# Editing a nanobody against a Bacillota PIN domain-containing protein

The target is a PIN domain-containing protein from Bacillota.

Target sequence: MKIMIDTNLVLDLLLKRKPFDEAAYKIFKLSEEEKIEAFIASFAITDIYYFLRKELSHEICIEAINTLMEIAKPVSIAKKDIEKALRFSEFNDLEDALQLQCAKKIKADYIVTRDERFLKLTNKAITPDEFLKLYEK

Starting nanobody, numbered sequentially along the chain: QVQLVESGGGLVRTGGSLRLSCAASGSTSSIVVYKWYRQAPGLQREWIATIYRKGGTNYASSVEGRFTGSRENEETVYLYLNNLEPEDTAVYYCEVSLSRLFVSYWGQGTQVTVSS

The predicted pose of the binder on its target:
């Protein structure tokens, strides 16, 4: 099972953000145990670093990102991906379109996100809690 | 490894104040965040405060405005408990999470008892 994970779910894990961190913990634990494959957009790494640095030293941020890379797979963005994302006329947010293109590129079964706008835009989008309910059945 | 020791608990009257401390020892350079929890008899453990390495804080709504977390240094955080009520009676725990994923440590807790 392949899942695409948005930037906020990564931050929920790495910054242990209540009340969202327990669901993030469980999902990434499944990826560590190789029960699912978790993917993140490669362009999200700079955003992740930016938000981590608000609370953490450079060295701690690098350690956290290194351990993230042990359990999650980055999805690259090439010119063709950008061109496809720009043609998604139903999106008003380019970052959401790029996330969807990443999910399509890897043939993700789900996009795991808390973003209500993204949940309304595609039926592949699922909340962390709903994903865990579906998986644990 | 990280070891945590909570202290500063005790018996206090309604409306009183206490300062709890959480002291970390061992390999503390990888600590991302300190959290305070409490557990009243017969209830589930409740998250109450988060204190980040650079001093950012977040609180549960049940304690916001009455409790204040602060960082003393890299290895010690405080939780100031103000305007205490009998419902605040609980064992208070400190937890740290490390930069290495899925690694956290807990203290043994300190008892806070608020009398009428």
């Amino acid at each position: 099972m392949k899942i695409m994970i948005d930037t906020n779910l990564v931050l929920d894990l790495l910054l242990k953000r209540k009340p969202f961190d327990e669901a993030a913990y469980k999902i990434f634990k499944l990826s560590e145990e190789e029960k699912i494959e978790a993917f993140i957009a490669s362009f999200a790494i700079t955003d992740i670093y930016y938000f981590l640095r608000k609370e953490l030293s450079h060295e701690i941020c690098i350690e956290a990102i290194n351990t993230l890379m042990e359990i999650a797979k980055p999805v690259s963005i090439a010119k063709k991906d950008i061109e496809k994302a720009l043609r998604f006329s139903e999106f008003n947010d380019l970052e959401d379109a790029l996330q969807l293109q990443c999910a399509k590129k890897i043939k993700a079964d789900y996009i795991v996100t808390r973003d209500e706008r993204f949940l309304k835009l595609t039926n592949k989008a699922i909340t962390p809690d709903e994903f865990l309910k579906l998986y644990e059945k | 490894q990280v070891q945590l020791v909570e202290s500063g608990g005790g018996l206090v009257r309604t409306g009183g104040s206490l300062r709890l401390s959480c002291a970390a020892s061992g390999s503390t350079s990888s600590i991302v965040v300190y959290k305070w929890y409490r557990q009243a008899p017969g209830l589930q453990r409740e998250w109450i405060a988060t204190i980040y390495r650079k001093g950012g804080t977040n609180y549960a709504s049940s304690v916001e405005g009455r409790f204040t977390g602060s960082r003393e240094n890299e290895e010690t955080v405080y939780l100031y408990l103000n305007n205490l009520e009998p419902e605040d009676t609980a064992v208070y725990y400190c937890e740290v999470s490390l930069s290495r994923l899925f690694v956290s440590y807990w203290g043994q807790g300190t008892q806070v008892t608020v009398s009428s």

All structures and effects on binding described here are a model's best estimates, and none was measured.

## Gly56Glu and Arg100Asn

With Gly56Glu in CDR2 and Arg100Asn in CDR3, computed binding fell sharply from the starting design, which remained the running best. The original residues only grazed the target's Glu55 and Thr67, respectively, yet the variant could not be docked reliably. A new carboxylate beside Glu55 may have been repelled, but neither edit was tested alone.

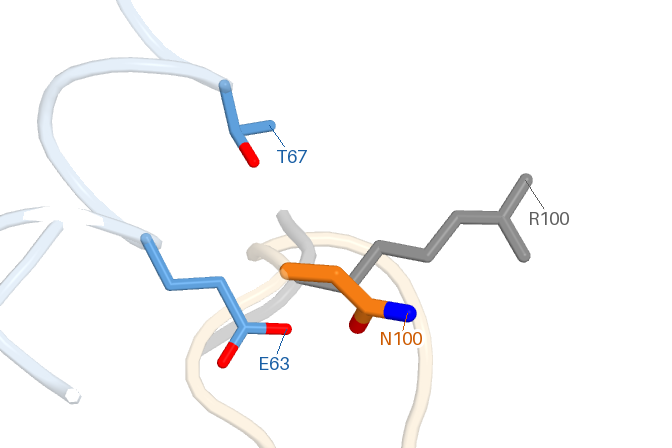
Arg100Asn near target Glu63 and Thr67, with the old side chain gray, the new one orange and target residues blue. These views use one predicted model apiece and draw its polar contacts as dashes; the text goes by what most predictions agree on, which may be fewer bonds.

## Val33Ser and Ser99Glu

Val33Ser in CDR1, paired with Ser99Glu in CDR3, was expected to reduce affinity greatly. Val33 had rested against the target's Lys16, and Ser99 had hydrogen-bonded to its Glu63. No dependable pose emerged, perhaps because one edit shrank a nonpolar contact while the other set acid against acid.

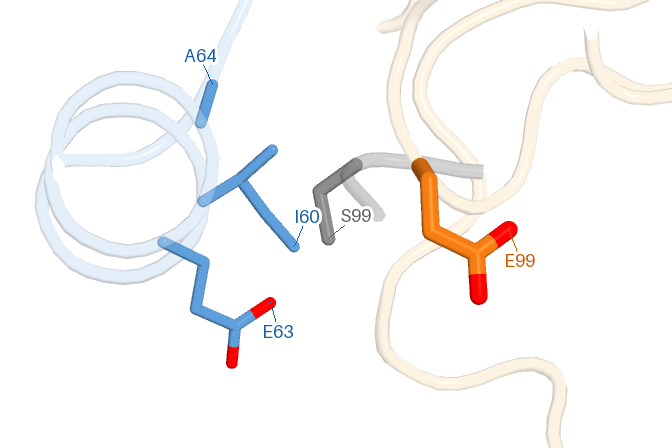
Ser99Glu, overlaid on the earlier pose, with target Ile60, Glu63 and Ala64.

## Gly56Asn, Arg100Tyr and Phe102Leu

The variant combining Gly56Asn, Arg100Tyr and Phe102Leu was predicted to be a much weaker binder. Its placement was uncertain. Of the replaced residues, only Phe102 in CDR3 had extensive contacts, lying against the target's helical Tyr25, Phe28, Lys29, Glu32 and Ile71. Leucine might fill that site poorly, though the other edits could also be responsible.

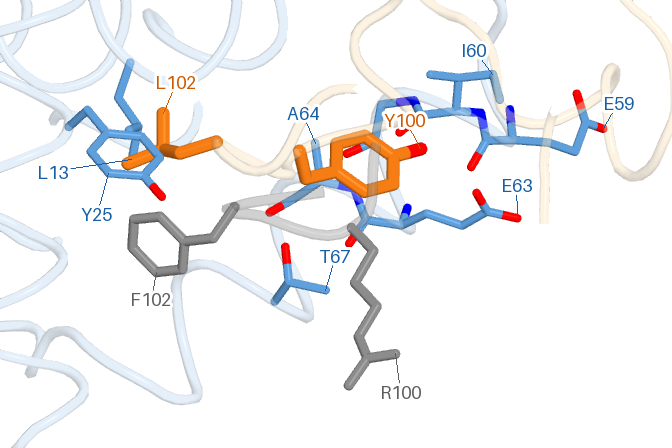
Phe102Leu and Arg100Tyr, overlaid on the earlier pose, with target residues including Leu13, Tyr25, Glu63 and Thr67.

## Val32Ala, Tyr52Leu and Phe102Met

Together, Val32Ala, Tyr52Leu and Phe102Met sent computed binding steeply down. Val32 in CDR1 had touched the target's Leu56. Tyr52 in CDR2 had packed against target Leu15 and Glu55 and hydrogen-bonded to the Leu15 backbone. With both aromatic rings gone and the valine shortened, no convincing complex formed, and the blame could not be divided.

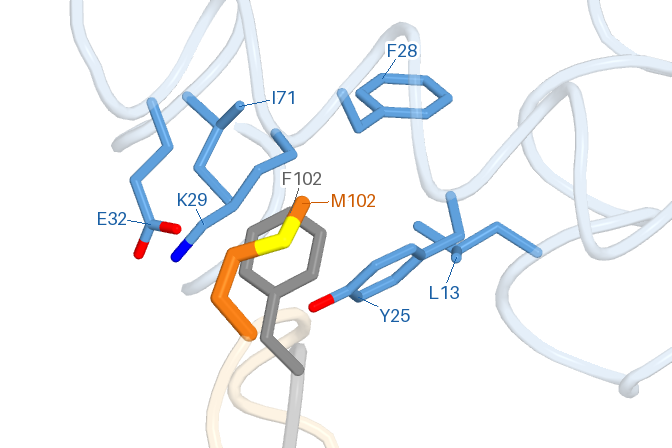
Phe102Met among target Leu13, Tyr25, Phe28, Lys29, Glu32 and Ile71.

## Ser30Phe and Ser99Lys

Ser30Phe in CDR1 and Ser99Lys were expected to cost a great deal of affinity. Both serines had hydrogen-bonded to the target's Glu63. Lysine might seem a natural partner for glutamate, but the model found no reliable pose, possibly because this spot has room only for small side chains.

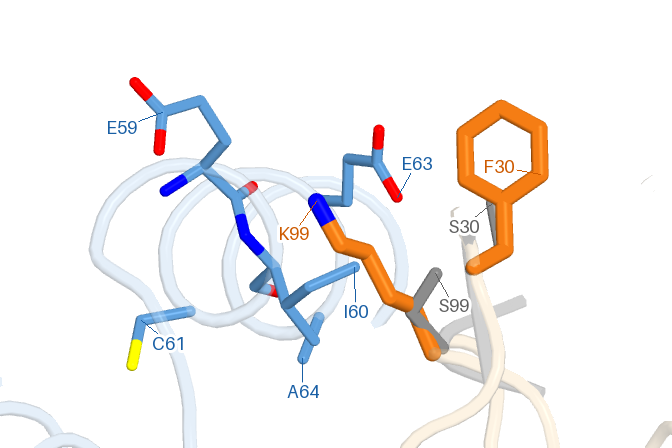
Ser99Lys and Ser30Phe, overlaid on the earlier pose, with target Glu59, Ile60, Cys61, Glu63 and Ala64.

## Lys54Leu

Lys54Leu, in CDR2, raised computed binding and became the running best. The lysine had hydrogen-bonded to the backbone of the target's Arg53, but also brought a positive charge close to that arginine. Leucine gave up the bond while keeping the backbone hydrogen bond with target Glu55 and the packing against Glu55 and Leu56. Relief from repulsion probably outweighed the loss.

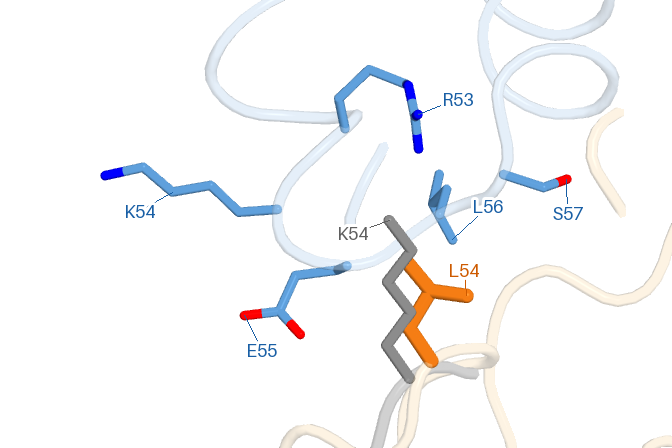
Lys54Leu beside the target stretch from Arg53 to Ser57.

## Tyr52His

Added to the new running best, Tyr52His was expected to make a far weaker binder. No trustworthy pose remained. Although aromatic and polar, histidine is shorter than tyrosine, so it probably could not both reach the target's Leu15 backbone and pack against Leu15 and Glu55.

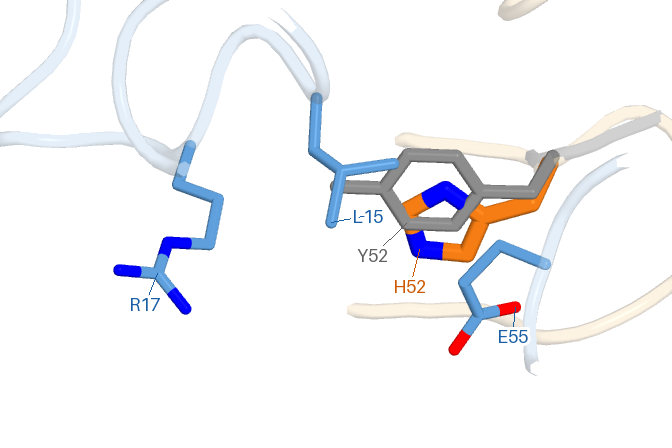
Tyr52His, overlaid on the earlier pose, with target Leu15, Arg17 and Glu55.

## Arg53Asp, Gly56Ser and Ser97Gly

The combination of Arg53Asp, Gly56Ser and Ser97Gly was expected to enhance affinity, and all three were carried forward. In the running best, the binder's Arg53 had only brushed the target. Asp53 packed against target Leu56 and Ile60 and hydrogen-bonded to both the side chain and backbone of Ser57. The binder's Ser56 added a hydrogen bond to target Glu55, and its Leu54 now reached Ser57.

In CDR3, Gly97 lost most of the serine's contact with target Lys16, while neighboring Leu98 gained a backbone hydrogen bond to that lysine. The closer fit of CDR2 plausibly explained the gain, but no edit was isolated.

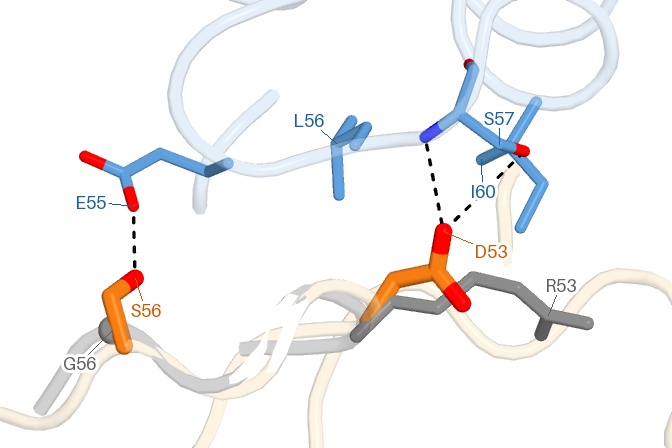
Arg53Asp and Gly56Ser with target Glu55, Leu56, Ser57 and Ile60.

## Phe102Tyr

After Phe102Tyr alone, computed binding dropped far below the running best. Tyrosine still lay against the target's Tyr25, Lys29 and Glu32, and it made hydrogen bonds to the backbone of Phe28 and Lys29. However, it lost the packing with Phe28 and Ile71. The added hydroxyl seemingly pulled the ring from its hydrophobic seat, a loss the new bonds did not repay.

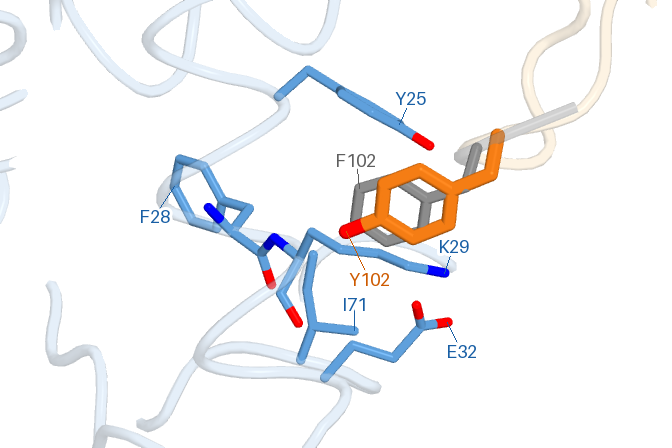
Phe102Tyr among target Tyr25, Phe28, Lys29, Glu32 and Ile71.

## Ser29Gly and Leu54Tyr

Ser29Gly in CDR1, together with Leu54Tyr, was predicted to reduce affinity severely. Ser29 had scarcely met the target's Ile60, whereas Leu54 had fitted against Glu55, Leu56 and Ser57. The variant could not be placed with confidence. The ring may have been too bulky, or glycine may have loosened CDR1.

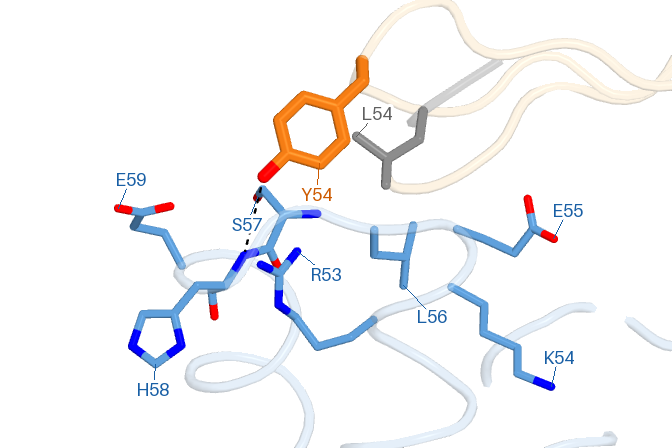
Leu54Tyr beside the target stretch from Arg53 to Glu59.

## Leu54Trp, Gly97Glu and Leu101Phe

With Leu54Trp, Gly97Glu and Leu101Phe, a much weaker binder was expected. The nanobody adopted a different pose. Trp54 left the target's Glu55 to Ser57 stretch for Asp21, Glu22 and Tyr25. Glu97, far from its former neighbor, hydrogen-bonded to target Tyr25 and formed a salt bridge with Lys29. Phe101 kept the leucine's contacts with target Leu13, Thr67 and Ile71, adding Leu14, Phe28 and Leu68. These attractive contacts apparently could not replace the original arrangement.

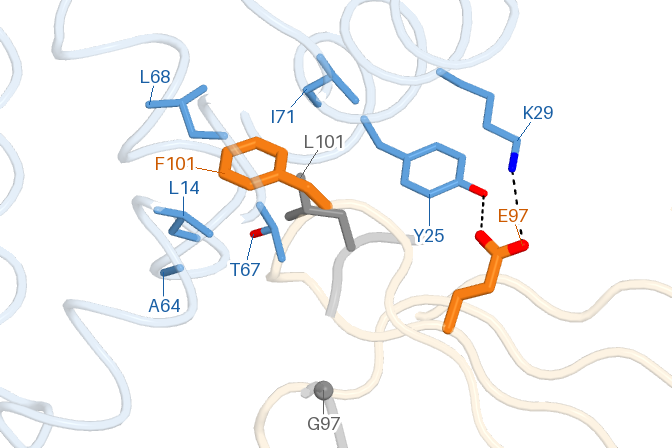
Leu101Phe and Gly97Glu with target Leu14, Tyr25, Lys29, Ala64, Thr67, Leu68 and Ile71.

## Tyr52Arg

Tyr52Arg brought computed binding down heavily. Arginine could in principle pair with the target's Glu55, but no credible pose resulted. Its flexible, charged chain was probably a poor substitute for a rigid ring against target Leu15.

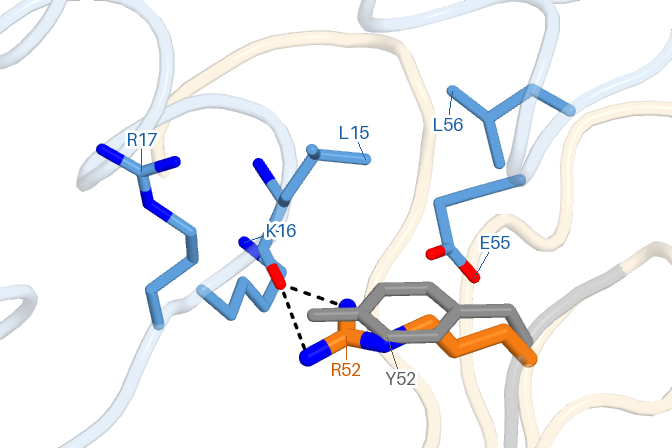
Tyr52Arg with target Leu15, Lys16, Arg17, Glu55 and Leu56.

## Tyr52His in the current running best

Tyr52His, now tested alongside Asp53, Ser56 and Gly97, was again expected to reduce affinity greatly. The pose was once more unreliable, suggesting that the added CDR2 hydrogen bonds could not make up for tyrosine's hold on the target's Leu15.

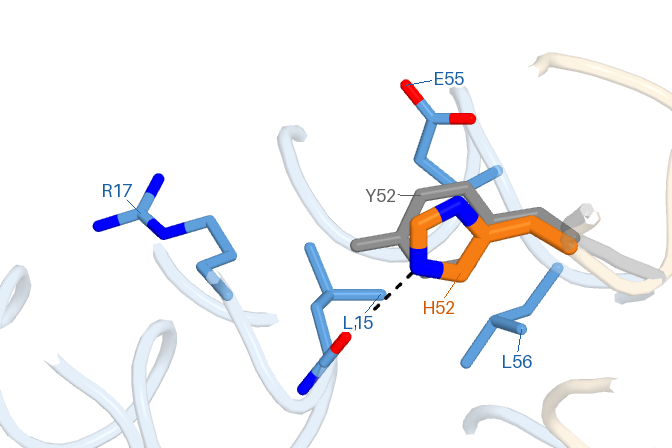
Tyr52His with target Leu15, Arg17, Glu55 and Leu56.

## Tyr52Met, Gly97Pro and Leu98Phe

For Tyr52Met, Gly97Pro and Leu98Phe together, computed binding went far down. The model settled on no firm pose. Methionine lacks tyrosine's ring and hydroxyl, and the CDR3 edits may have disturbed Leu98's backbone bond to the target's Lys16. Either could have sufficed.

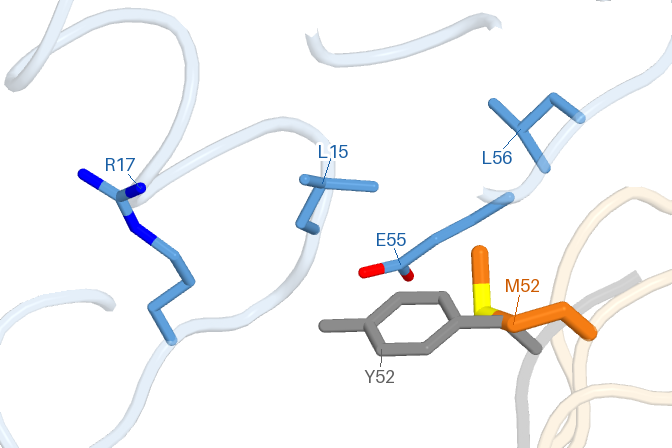
Tyr52Met with target Leu15, Arg17, Glu55 and Leu56.

## Asp53Gln and Gly97Ser

Asp53Gln with Gly97Ser was expected to give a stronger binder, and it became the running best. Gln53 kept the hydrogen bonds to the target's Ser57 and the contact with Ile60, though not the packing against Leu56. Restoring Ser97 recovered packing against target Lys16, while Leu98's backbone bond disappeared. That packing may have helped, as may removing a negative charge near target Glu55, but the effects were not separated.

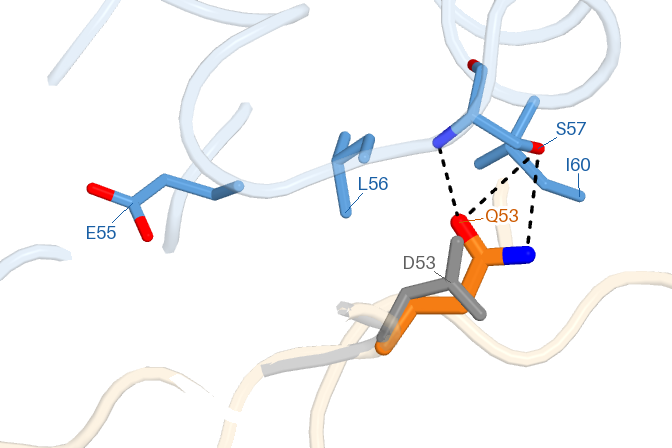
Asp53Gln with target Glu55, Leu56, Ser57 and Ile60.

## The resulting design

This last variant was the best overall, with a confidently modelled interface and far higher computed binding than the start. Its net edits, Arg53Gln, Lys54Leu and Gly56Ser, all lay in CDR2.

Final sequence: QVQLVESGGGLVRTGGSLRLSCAASGSTSSIVVYKWYRQAPGLQREWIATIYQLGSTNYASSVEGRFTGSRENEETVYLYLNNLEPEDTAVYYCEVSLSRLFVSYWGQGTQVTVSS

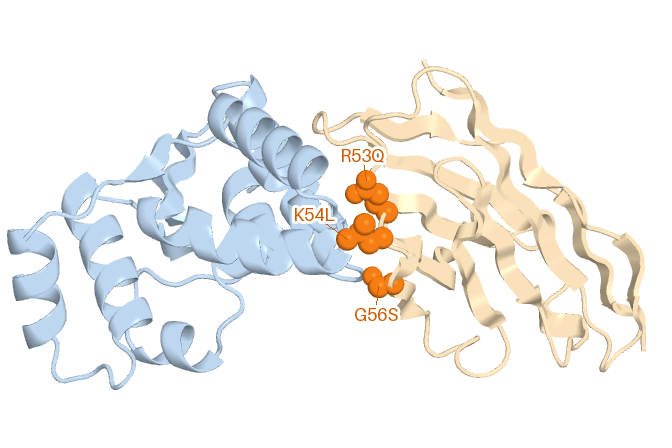
The final complex, with the target pale blue, the binder pale orange and side chains differing from the start as orange spheres.

## What this target wants from a binder

The predictions favored keeping two aromatic anchors: Tyr52 against the target's Leu15 and Glu55, and Phe102 against its Phe28 and Ile71, with Leu101 packed alongside. In CDR2, they favored a polar residue at 53 to bond with target Ser57, an uncharged, medium-sized leucine at 54, and serine at 56 to bond with target Glu55.

The best design also kept Ser30 and Ser99 at target Glu63, Val32 at Leu56, and Val33 and Ser97 at Lys16. From the framework, Tyr37 and Trp47 lay against target Lys18, while the binder's Lys35 formed a salt bridge with Asp21. Of these, the framework pair and Lys35 were never varied.

The predictions argued most clearly against replacing Tyr52, adding a hydroxyl at 102, or keeping lysine at 54 near the target's Arg53. Large rings at 54 and bulky or charged residues facing target Glu63 also looked unfavorable, though only in combination with other edits.